# Minibinder variants against the WFIKKN1 NTR domain

The starting design was a 93-residue minibinder that laid its first strand along the NTR domain of human WAP, Kazal, immunoglobulin, Kunitz and NTR domain-containing protein 1 (WFIKKN1).

Starting design: SRRMRRAFFEAVRELRRRYPEFYSFRYNGDFFLYYRDGDYWYFIVFYIPLSLREYPDGFSILLVRVRSREELKRVFEDFVENPEGFPPVATFN

Target: CPVPRTPPCRACRLRSKLALSLCRSDFAIVGRLTEVLEEPEAAGGIARVALEDVLKDDKMGLKFLGTKYLEVTLSGMDWACPCPNMTAGDGPLVIMGEVRDGVAVLDAGSYVRAASEKRVKKILELLEKQAC

Backbone model:
Amino acid sequence: CPVPRTPPCRACRLRSKLALSLCRSDFAIVGRLTEVLEEPEAAGGIARVALEDVLKDDKMGLKFLGTKYLEVTLSGMDWACPCPNMTAGDGPLVIMGEVRDGVAVLDAGSYVRAASEKRVKKILELLEKQAC
Amino acid sequence: SRRMRRAFFEAVRELRRRYPEFYSFRYNGDFFLYYRDGDYWYFIVFYIPLSLREYPDGFSILLVRVRSREELKRVFEDFVENPEGFPPVATFN
């Protein structure tokens, strides 16, 4: 029997709710992917983010130290269908994730979207209103 | 030293439980943490110095105590610029 073809990457095509993702996340940053090191054998990898802004961060203290880069662990990644899309690109992203054992972690459900002025403003509004 | 690596991260989990002003992150392949205890801030780095590159499980621990978060920021910046200029408190290979 032929092996069934993998369906389209539905996780990448589904719109994560911004407010829910923000409330569930330990951090929300704006930054550019400078490198993605795929580790398919572990269903994971490492992403290096050049930080442009730290919107939410209770656990890493990034803003105070003036940290320029953050290494983020990628967990539960299917590199045949990477979600979120962690291809090193040319534009800034809004990235939201969890801190597990002191390390920033993203998984397939993590909010990763192109950073726009509108999107960042909305995030800041939600944080100001404590809308969780 | 895989045993010592596990012991270090077990100690980190204990520090996190004990200190409400506790922060940690990964940067440039190293693991950083800092926390406040009384009048002092403690800055700790788990890293692999050049002398241990040939050891598959080797690592060093930096520990610095400072009086303020501003001094802590300067130590962080200095370490990132030149980690070899800091004497570690422990080295395991």
């Amino acid at each position: 029997c032929p092996v069934p073809r993998t369906p389209p990457c539905r996780a990448c095509r589904l719109r994560s709710k911004l407010a829910l993702s923000l409330c569930r996340s330990d951090f929300a940053i704006v930054g550019r992917l400078t490198e993605v090191l795929e580790e398919p054998e572990a269903a994971g990898g490492i992403a290096r983010v050049a930080l442009e802004d730290v919107l939410k961060d209770d656990k890493m203290g990034l803003k105070f130290l003036g940290t320029k880069y953050l290494e983020v662990t990628l967990s539960g990644m299917d590199w045949a269908c990477p979600c979120p899309n962690m291809t090193a690109g040319d534009g800034p992203l809004v990235i939201m994730g969890e801190v597990r054992d002191g390390v920033a972690v993203l998984d397939a459900g993590s909010y990763v979207r192109a950073a726009s002025e509108k999107r960042v403003k909305k995030i800041l509004e939600l944080l100001e209103k404590q809308a969780c | 030293s895989r045993r010592m690596r596990r012991a270090f991260f077990e100690a980190v989990r204990e520090l996190r439980r004990r200190y409400p002003e506790f922060y940690s992150f990964r940067y440039n392949g190293d693991f950083f943490l800092y926390y406040r205890d009384g009048d002092y801030w403690y800055f700790i780095v788990f890293y692999i110095p050049l002398s241990l590159r040939e050891y598959p499980d080797g690592f060093s621990i930096l520990l610095v105590r400072v009086r303020s978060r501003e001094e802590l920021k300067r130590v962080f910046e200095d370490f990132v610029e030149n980690p070899e200029g800091f004497p570690p408190v422990a080295t395991f290979n």

All structures and effects on binding came from a predictive model; none was measured.

On that strand, binder Tyr23 lay over target Lys59, Met60 and Gly61, and Ser24 hydrogen-bonded to the target backbone. Binder Phe25 sat among target Met60, Leu62, Leu65 and Thr67, Arg26 formed a salt bridge with target Glu71, and Tyr27 rested on target Thr67 to Tyr69. The binder's second helix covered target Phe64 and Leu65, while its first helix reached target Asp101. Each step changed the best binder so far, called the parent.

## 1. Pro49Tyr, Arg69Lys, Ala90Leu

In this model, Pro49Tyr, Arg69Lys and Ala90Leu probably left the binder worse at binding the target. Lys69 lay against target Phe64 as the arginine had, and binder positions 49 and 90 had no lasting contact before or after. The contacts did not explain the result, and the parent was kept.

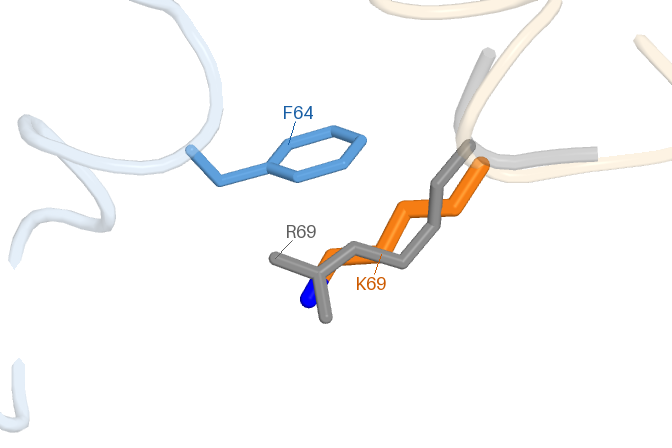
Arg69Lys beside target Phe64, with the old side chain gray, the new one orange and the target blue. Here and below, any dashes link polar atoms that lie close in one sampled model; a bond that most other predictions lack is treated as absent in the text.

## 2. Ser24Tyr, Arg69Glu

With Ser24Tyr and Arg69Glu, predicted binding went down sharply. Ser24 had bonded to the backbone of target Lys59 and Gly102, but the variant could not be placed reliably and was dropped. A ring may not have fitted where the small serine sat, although the charge reversal at binder position 69 could have contributed.

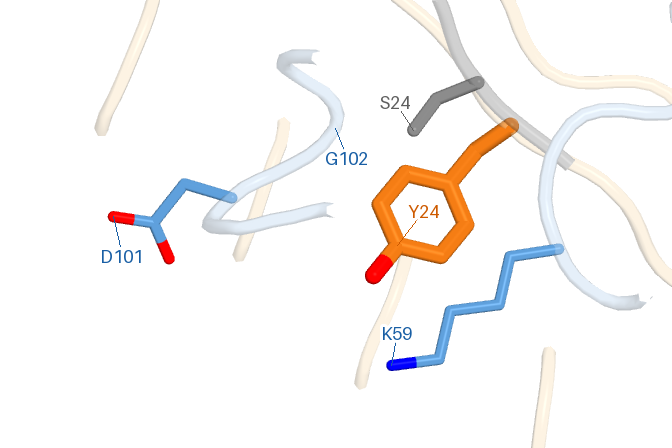
Ser24Tyr with target Lys59, Asp101 and Gly102.

## 3. Ser24Trp, Tyr34Val

Once Ser24Trp and Tyr34Val were introduced, the modelled interaction weakened greatly. No dependable pose emerged. In the parent, which was retained, Tyr34 on the second strand bonded to the backbone of target Gly61 and touched target Leu65. Valine probably lacked that reach, and tryptophan may have crowded the serine's site.

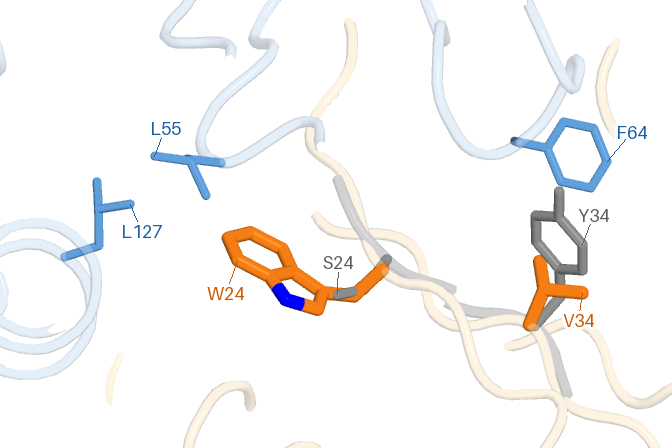
Tyr34Val and Ser24Trp, with the parent laid onto the new pose, near target Leu55, Phe64 and Leu127.

## 4. Arg3Glu, Ala11Phe, Arg69Pro

As for Arg3Glu, Ala11Phe and Arg69Pro, computed binding suffered badly. Binder positions 3 and 11 stayed without stable contacts, and Pro69 still met target Phe64, so these contacts explained little. Proline lacks the amide hydrogen used in helical bonding and may have disturbed the second helix. None of the changes was kept.

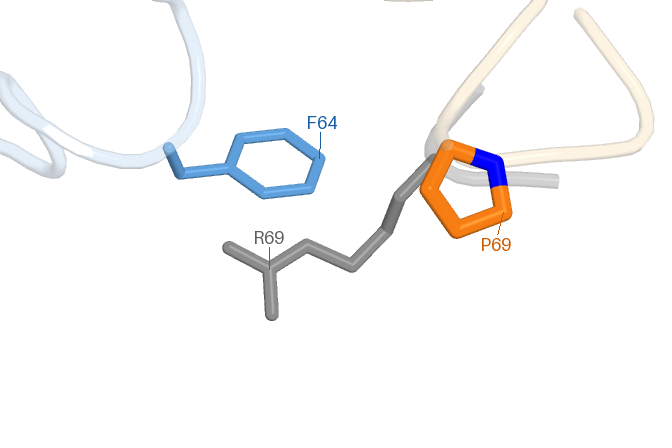
Arg69Pro beside target Phe64.

## 5. Arg13Asn

In this model, Arg13Asn appeared to leave the binder no better or worse. Either side chain only grazed target Asp101 from the first helix. Some contacts elsewhere lapsed without evident cost, including the bond from binder Ser24 to target Gly102. The parent stayed.

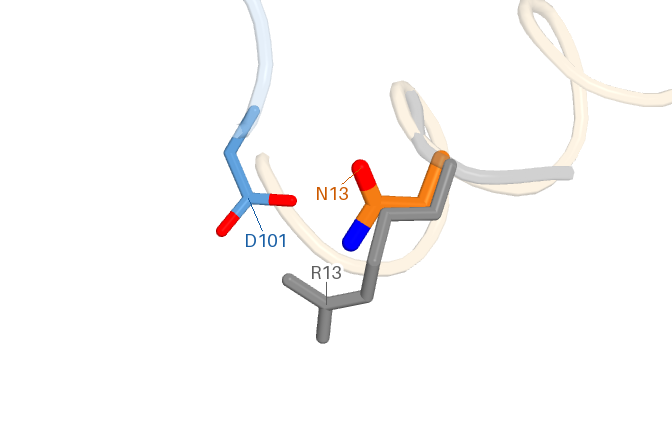
Arg13Asn near target Asp101.

## 6. Arg16Asn, Phe25Tyr

With Arg16Asn and Phe25Tyr, predicted binding went down. Asn16 lost the arginine's contact with target Asp101. Tyr25 traded target Met60 for Leu70 and hydrogen-bonded to target Thr67 and the Tyr69 backbone, while binder Arg26 lost its backbone pairing with target Glu71. Accommodating the hydroxyl may have shifted the strand, though neither change was isolated. Both were dropped.

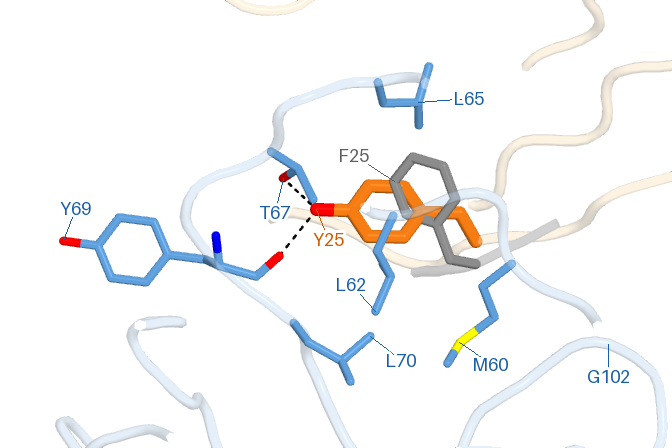
Phe25Tyr among target Met60, Leu62, Leu65, Thr67, Tyr69 and Leu70.

## 7. Arg26Tyr, Tyr34Thr, Lys73Ile

Once Arg26Tyr, Tyr34Thr and Lys73Ile were made, the computed interaction became far weaker. Tyr26 lay on target Ile46 and Val103, giving up both the salt bridge and the backbone bond to target Glu71. Thr34 no longer held the target, whereas Ile73 still touched target Leu65. The losses on the two strands were plausible causes, and the parent stood.

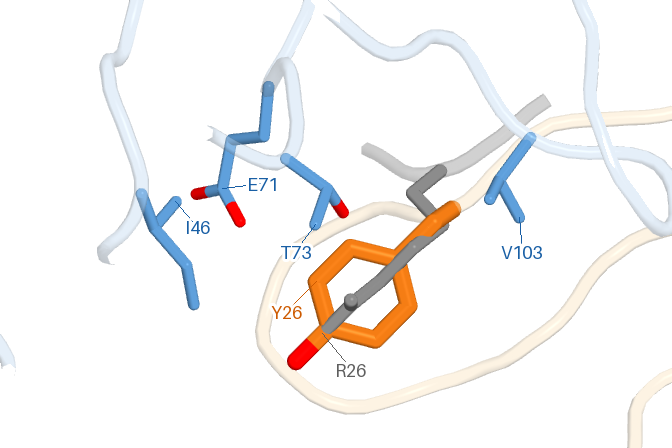
Arg26Tyr with target Ile46, Glu71, Thr73 and Val103.

## 8. Tyr23Ile, Phe25Trp, Arg69Ile

In the case of Tyr23Ile, Phe25Trp and Arg69Ile, predicted binding suffered severely. The variant had no trustworthy placement and was discarded. Both binder rings around target Met60 had been replaced together: isoleucine offers less flat surface than tyrosine, and tryptophan may have been too large for the phenylalanine's site.

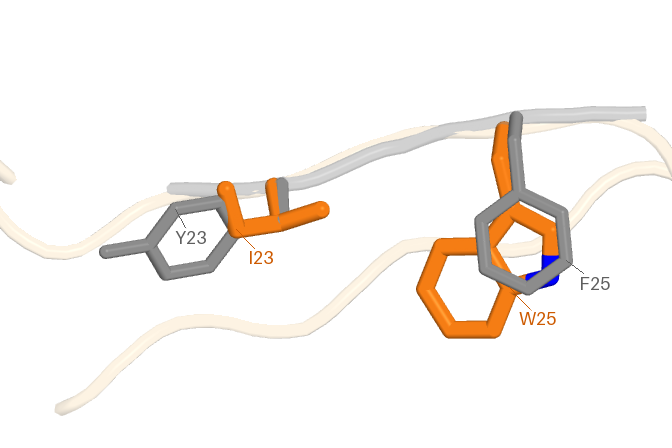
Phe25Trp and Tyr23Ile, with the parent laid onto the new pose and no target residue close enough to draw.

## 9. Tyr23Asp, Glu70Asn, Lys73Leu

In this model, Tyr23Asp, Glu70Asn and Lys73Leu left the binder far worse at binding. The pose was too uncertain to read. In the retained parent, Glu70 had no regular contact and Lys73 touched target Leu65. A likely liability was Asp23, a short, charged replacement for the ring covering target Lys59 to Gly61.

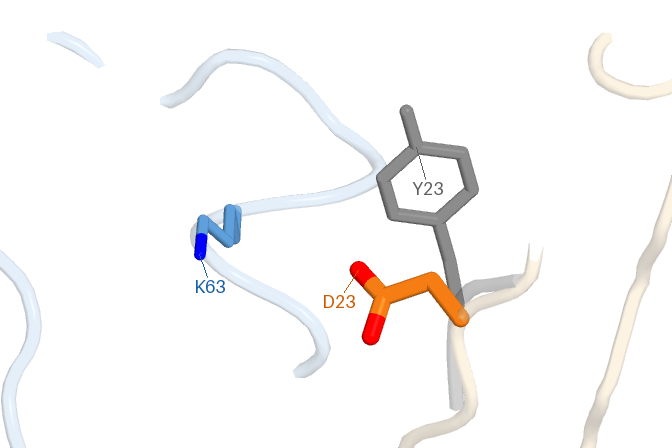
Tyr23Asp, with the parent laid onto the new pose, near target Lys63.

## 10. Tyr23Glu, Ser24Leu

With Tyr23Glu and Ser24Leu, expected binding fell steeply. The model again settled on no clear pose. The pair removed a ring and a hydroxyl where the binder's strand met target Lys59, suggesting that this stretch helped to position the binder. The parent was kept.

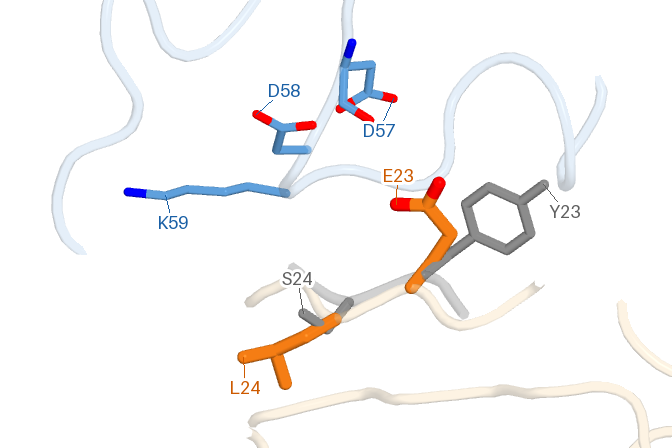
Tyr23Glu and Ser24Leu, with the parent laid onto the new pose, near target Asp57, Asp58 and Lys59.

## 11. Arg69Phe

Once Arg69Phe was introduced, the predicted interaction persisted essentially unaltered. Phe69 kept target Phe64 and also reached target Leu65, which binder Phe76 let go. The change was not adopted, but it suggested that this position did not need a positive charge.

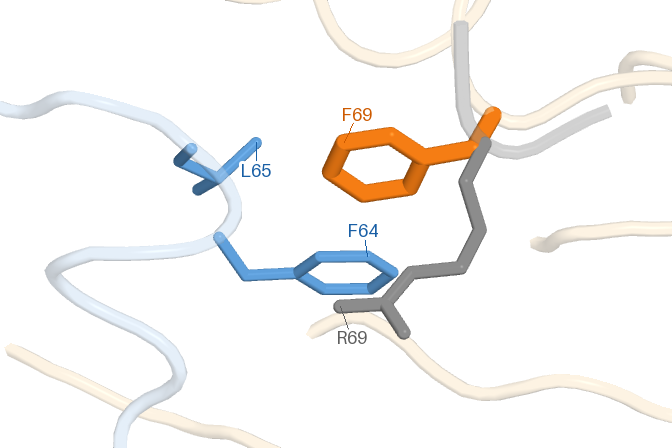
Arg69Phe against target Phe64 and Leu65.

## 12. Tyr23Trp, Asn28Arg

As for Tyr23Trp and Asn28Arg, modelled binding suffered heavily. Trp23 covered the same target residues as the tyrosine, although binder Ser24 lost its bond to target Gly102. Arg28, in the loop after the strand, brushed target Glu71 as asparagine had, and now target Arg48 too. Extra bulk or like-charge repulsion was possible, but the contacts hardly accounted for so large a loss. Neither change was kept.

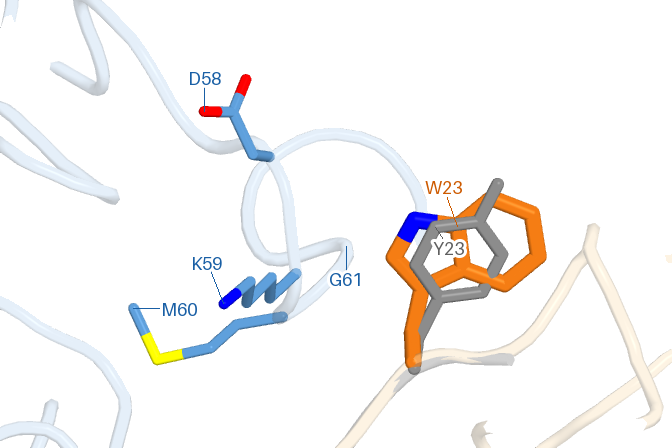
Tyr23Trp over target Asp58, Lys59, Met60 and Gly61.

## 13. Phe22Val, Phe31Tyr, Tyr34Phe

In this model, Phe22Val, Phe31Tyr and Tyr34Phe appeared to leave the binder better at binding the target. Binder position 22 still only skimmed target Lys59, and position 31 stayed on target Val103. Phe34 gave up the hydrogen bond to target Gly61 and lay against target Phe64 as well as Leu65. A plain ring may have suited this hydrophobic patch, though the credit could not be divided. The variant became the parent.

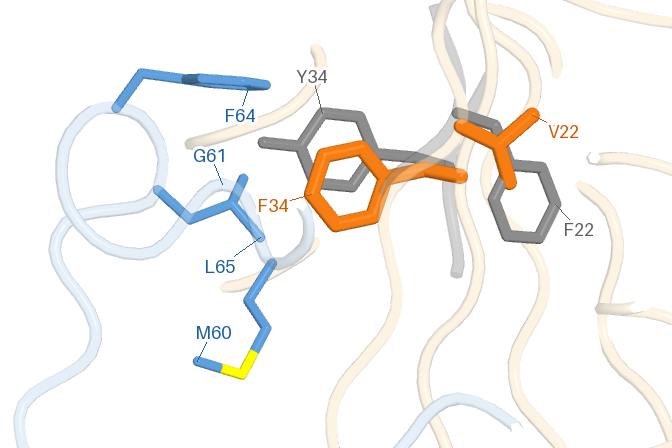
Tyr34Phe and Phe22Val with target Met60, Gly61, Phe64 and Leu65.

## 14. Phe25Ile, Phe76Tyr

With Phe25Ile and Phe76Tyr, computed binding went down. Ile25 kept target Met60 but lost Leu62, Leu65 and Thr67, and binder Tyr76 held target Leu65 without Thr67. The backbone pairing of binder Arg26 with target Glu71 also disappeared. Isoleucine probably underfilled the site, though the added hydroxyl may have mattered too. Both changes were dropped.

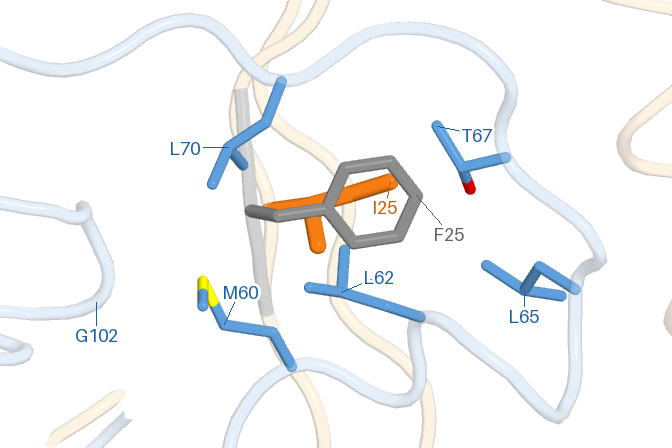
Phe25Ile among target Met60, Leu62, Leu65 and Thr67.

## 15. Phe8Tyr, Arg16Glu

Once Phe8Tyr and Arg16Glu were placed in the first helix, the predicted interaction weakened greatly. Tyr8 left target Val103 and bonded to the backbone of target Gly102, while binder Ser24 lost its own bond there. Glu16 lost the arginine's bond to the target Lys59 backbone. The new hydroxyl may have competed with the serine, but the cause remained uncertain. The parent stayed.

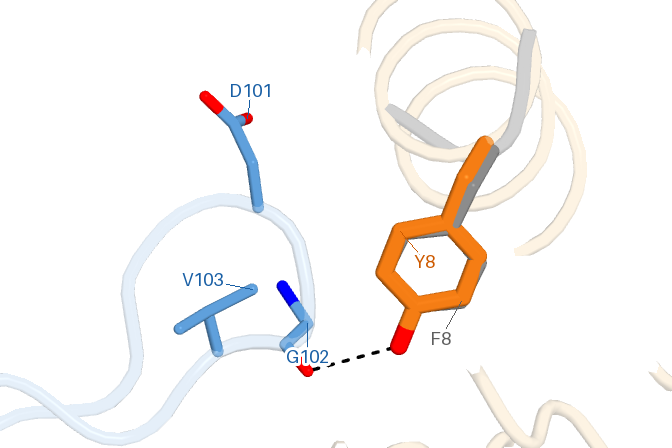
Phe8Tyr beside target Asp101, Gly102 and Val103.

## 16. Phe9Ala, Asn28Gly

In the case of Phe9Ala and Asn28Gly, predicted binding improved. Ala9, in the first helix, still touched target Asp101, and Gly28 kept the loop's backbone bond to target Glu71. Binder Phe25 gained a backbone pairing with target Gly102. Less bulk or a more flexible turn may have let the strand settle. Both changes were carried forward.

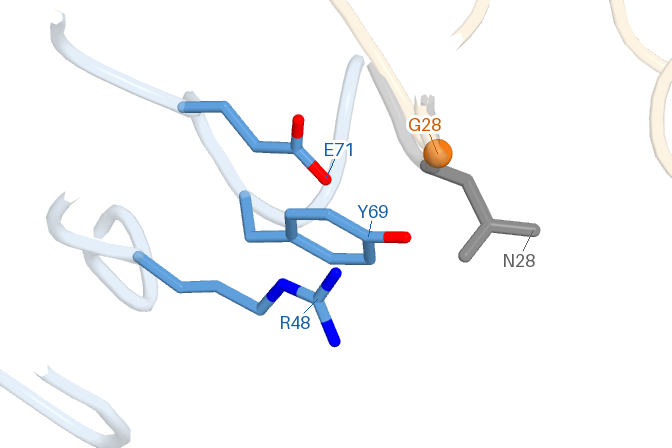
Asn28Gly near target Arg48, Tyr69 and Glu71.

## 17. Tyr27Gln

In this model, Tyr27Gln appeared to make binding stronger. The tyrosine had simply rested on target Tyr69; glutamine kept that contact and added a hydrogen bond to the same residue's backbone. Its flexible amide seemed better matched to the polar edge of a target strand. The gain belonged to this change alone, and it entered the parent.

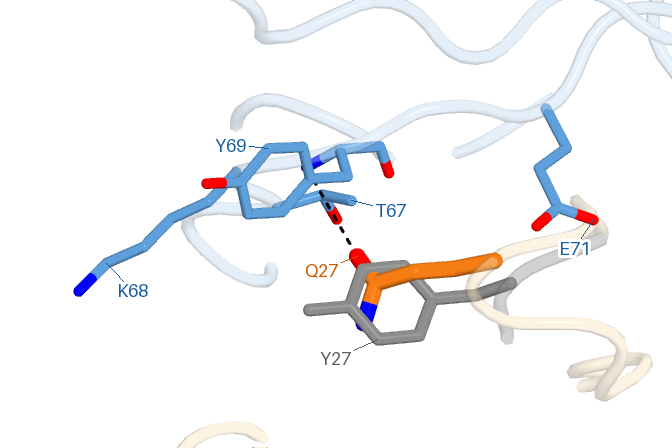
Tyr27Gln with target Thr67, Lys68, Tyr69 and Glu71.

## 18. Arg26Trp, Arg69Ile

With Arg26Trp and Arg69Ile, computed binding stayed about level. Trp26 lost the salt bridge to target Glu71 but kept the backbone pairing and spread onto target Ile46 and Val103. Ile69 remained on target Phe64. Added nonpolar contact may have offset the lost polar bonds, which included that of binder Gln27. The parent was retained.

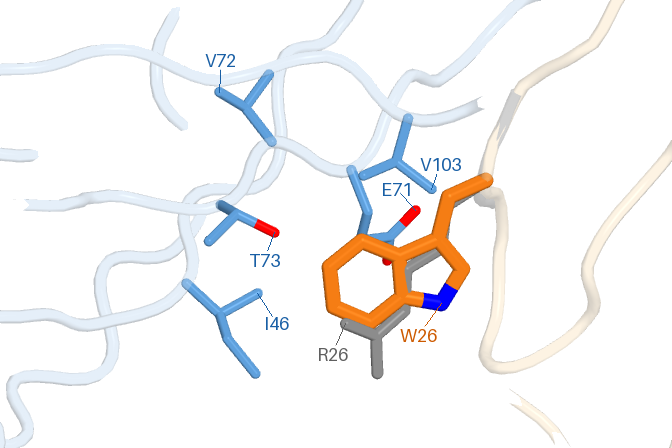
Arg26Trp with target Ile46, Glu71, Val72, Thr73 and Val103.

## 19. Arg16Asp

Once Arg16Asp was introduced, the modelled interaction held much as before. Asp16 lost the bond to the target Lys59 backbone and found no lasting replacement. The arginine thus seemed dispensable, which pointed toward Phe8Tyr or the combination in step 15, although aspartate and glutamate differ in reach. The change was not kept.

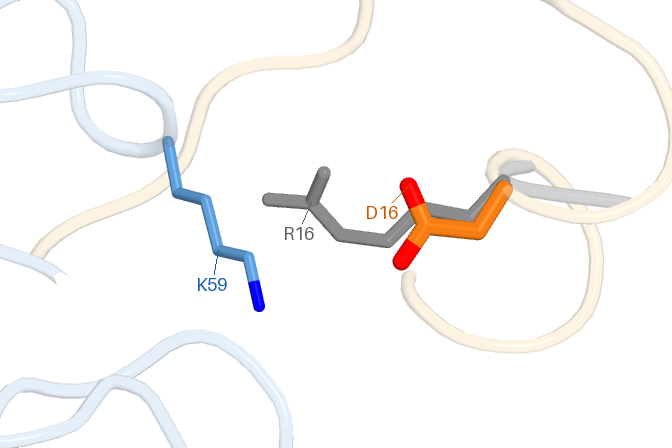
Arg16Asp near target Lys59.

## The resulting design

The best design came from step 17 and was predicted to bind far better than the start, with a confidently modelled interface. It carried Phe9Ala, Phe22Val, Tyr27Gln, Asn28Gly, Phe31Tyr and Tyr34Phe.

Final design: SRRMRRAFAEAVRELRRRYPEVYSFRQGGDYFLFYRDGDYWYFIVFYIPLSLREYPDGFSILLVRVRSREELKRVFEDFVENPEGFPPVATFN

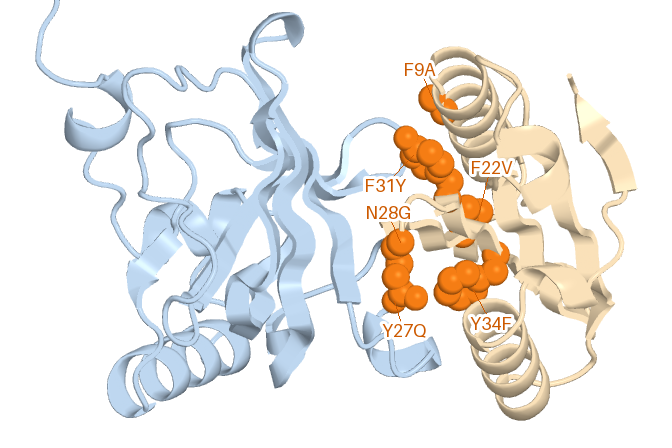
The final complex, with the target pale blue, the binder pale orange and side chains that differ from the start as orange spheres.

## What the target wanted from a binder

The predictions favored an interface carried by binder positions 23 to 27, with backbone pairing to target Lys59 and Glu71. The preferred side chains were tyrosine at 23, a small serine at 24, phenylalanine filling the hydrophobic site at 25, and a hydrogen-bonding glutamine at 27. Arginine or tryptophan served at 26, both preserving the backbone pairing. Target Phe64 and Leu65 were best covered by nonpolar groups, including binder Phe34, Leu72 and Phe76. Small residues at binder positions 9 and 28 were favored as a pair, while 13, 16 and 69 each tolerated a substitution.

The predictions disfavored variants with bulk at binder position 24, replacements for Tyr23 or Phe25, short side chains at 34, proline at 69, or Tyr8 together with Glu16. All of these came from combined changes, so the blame on any single residue remained an inference.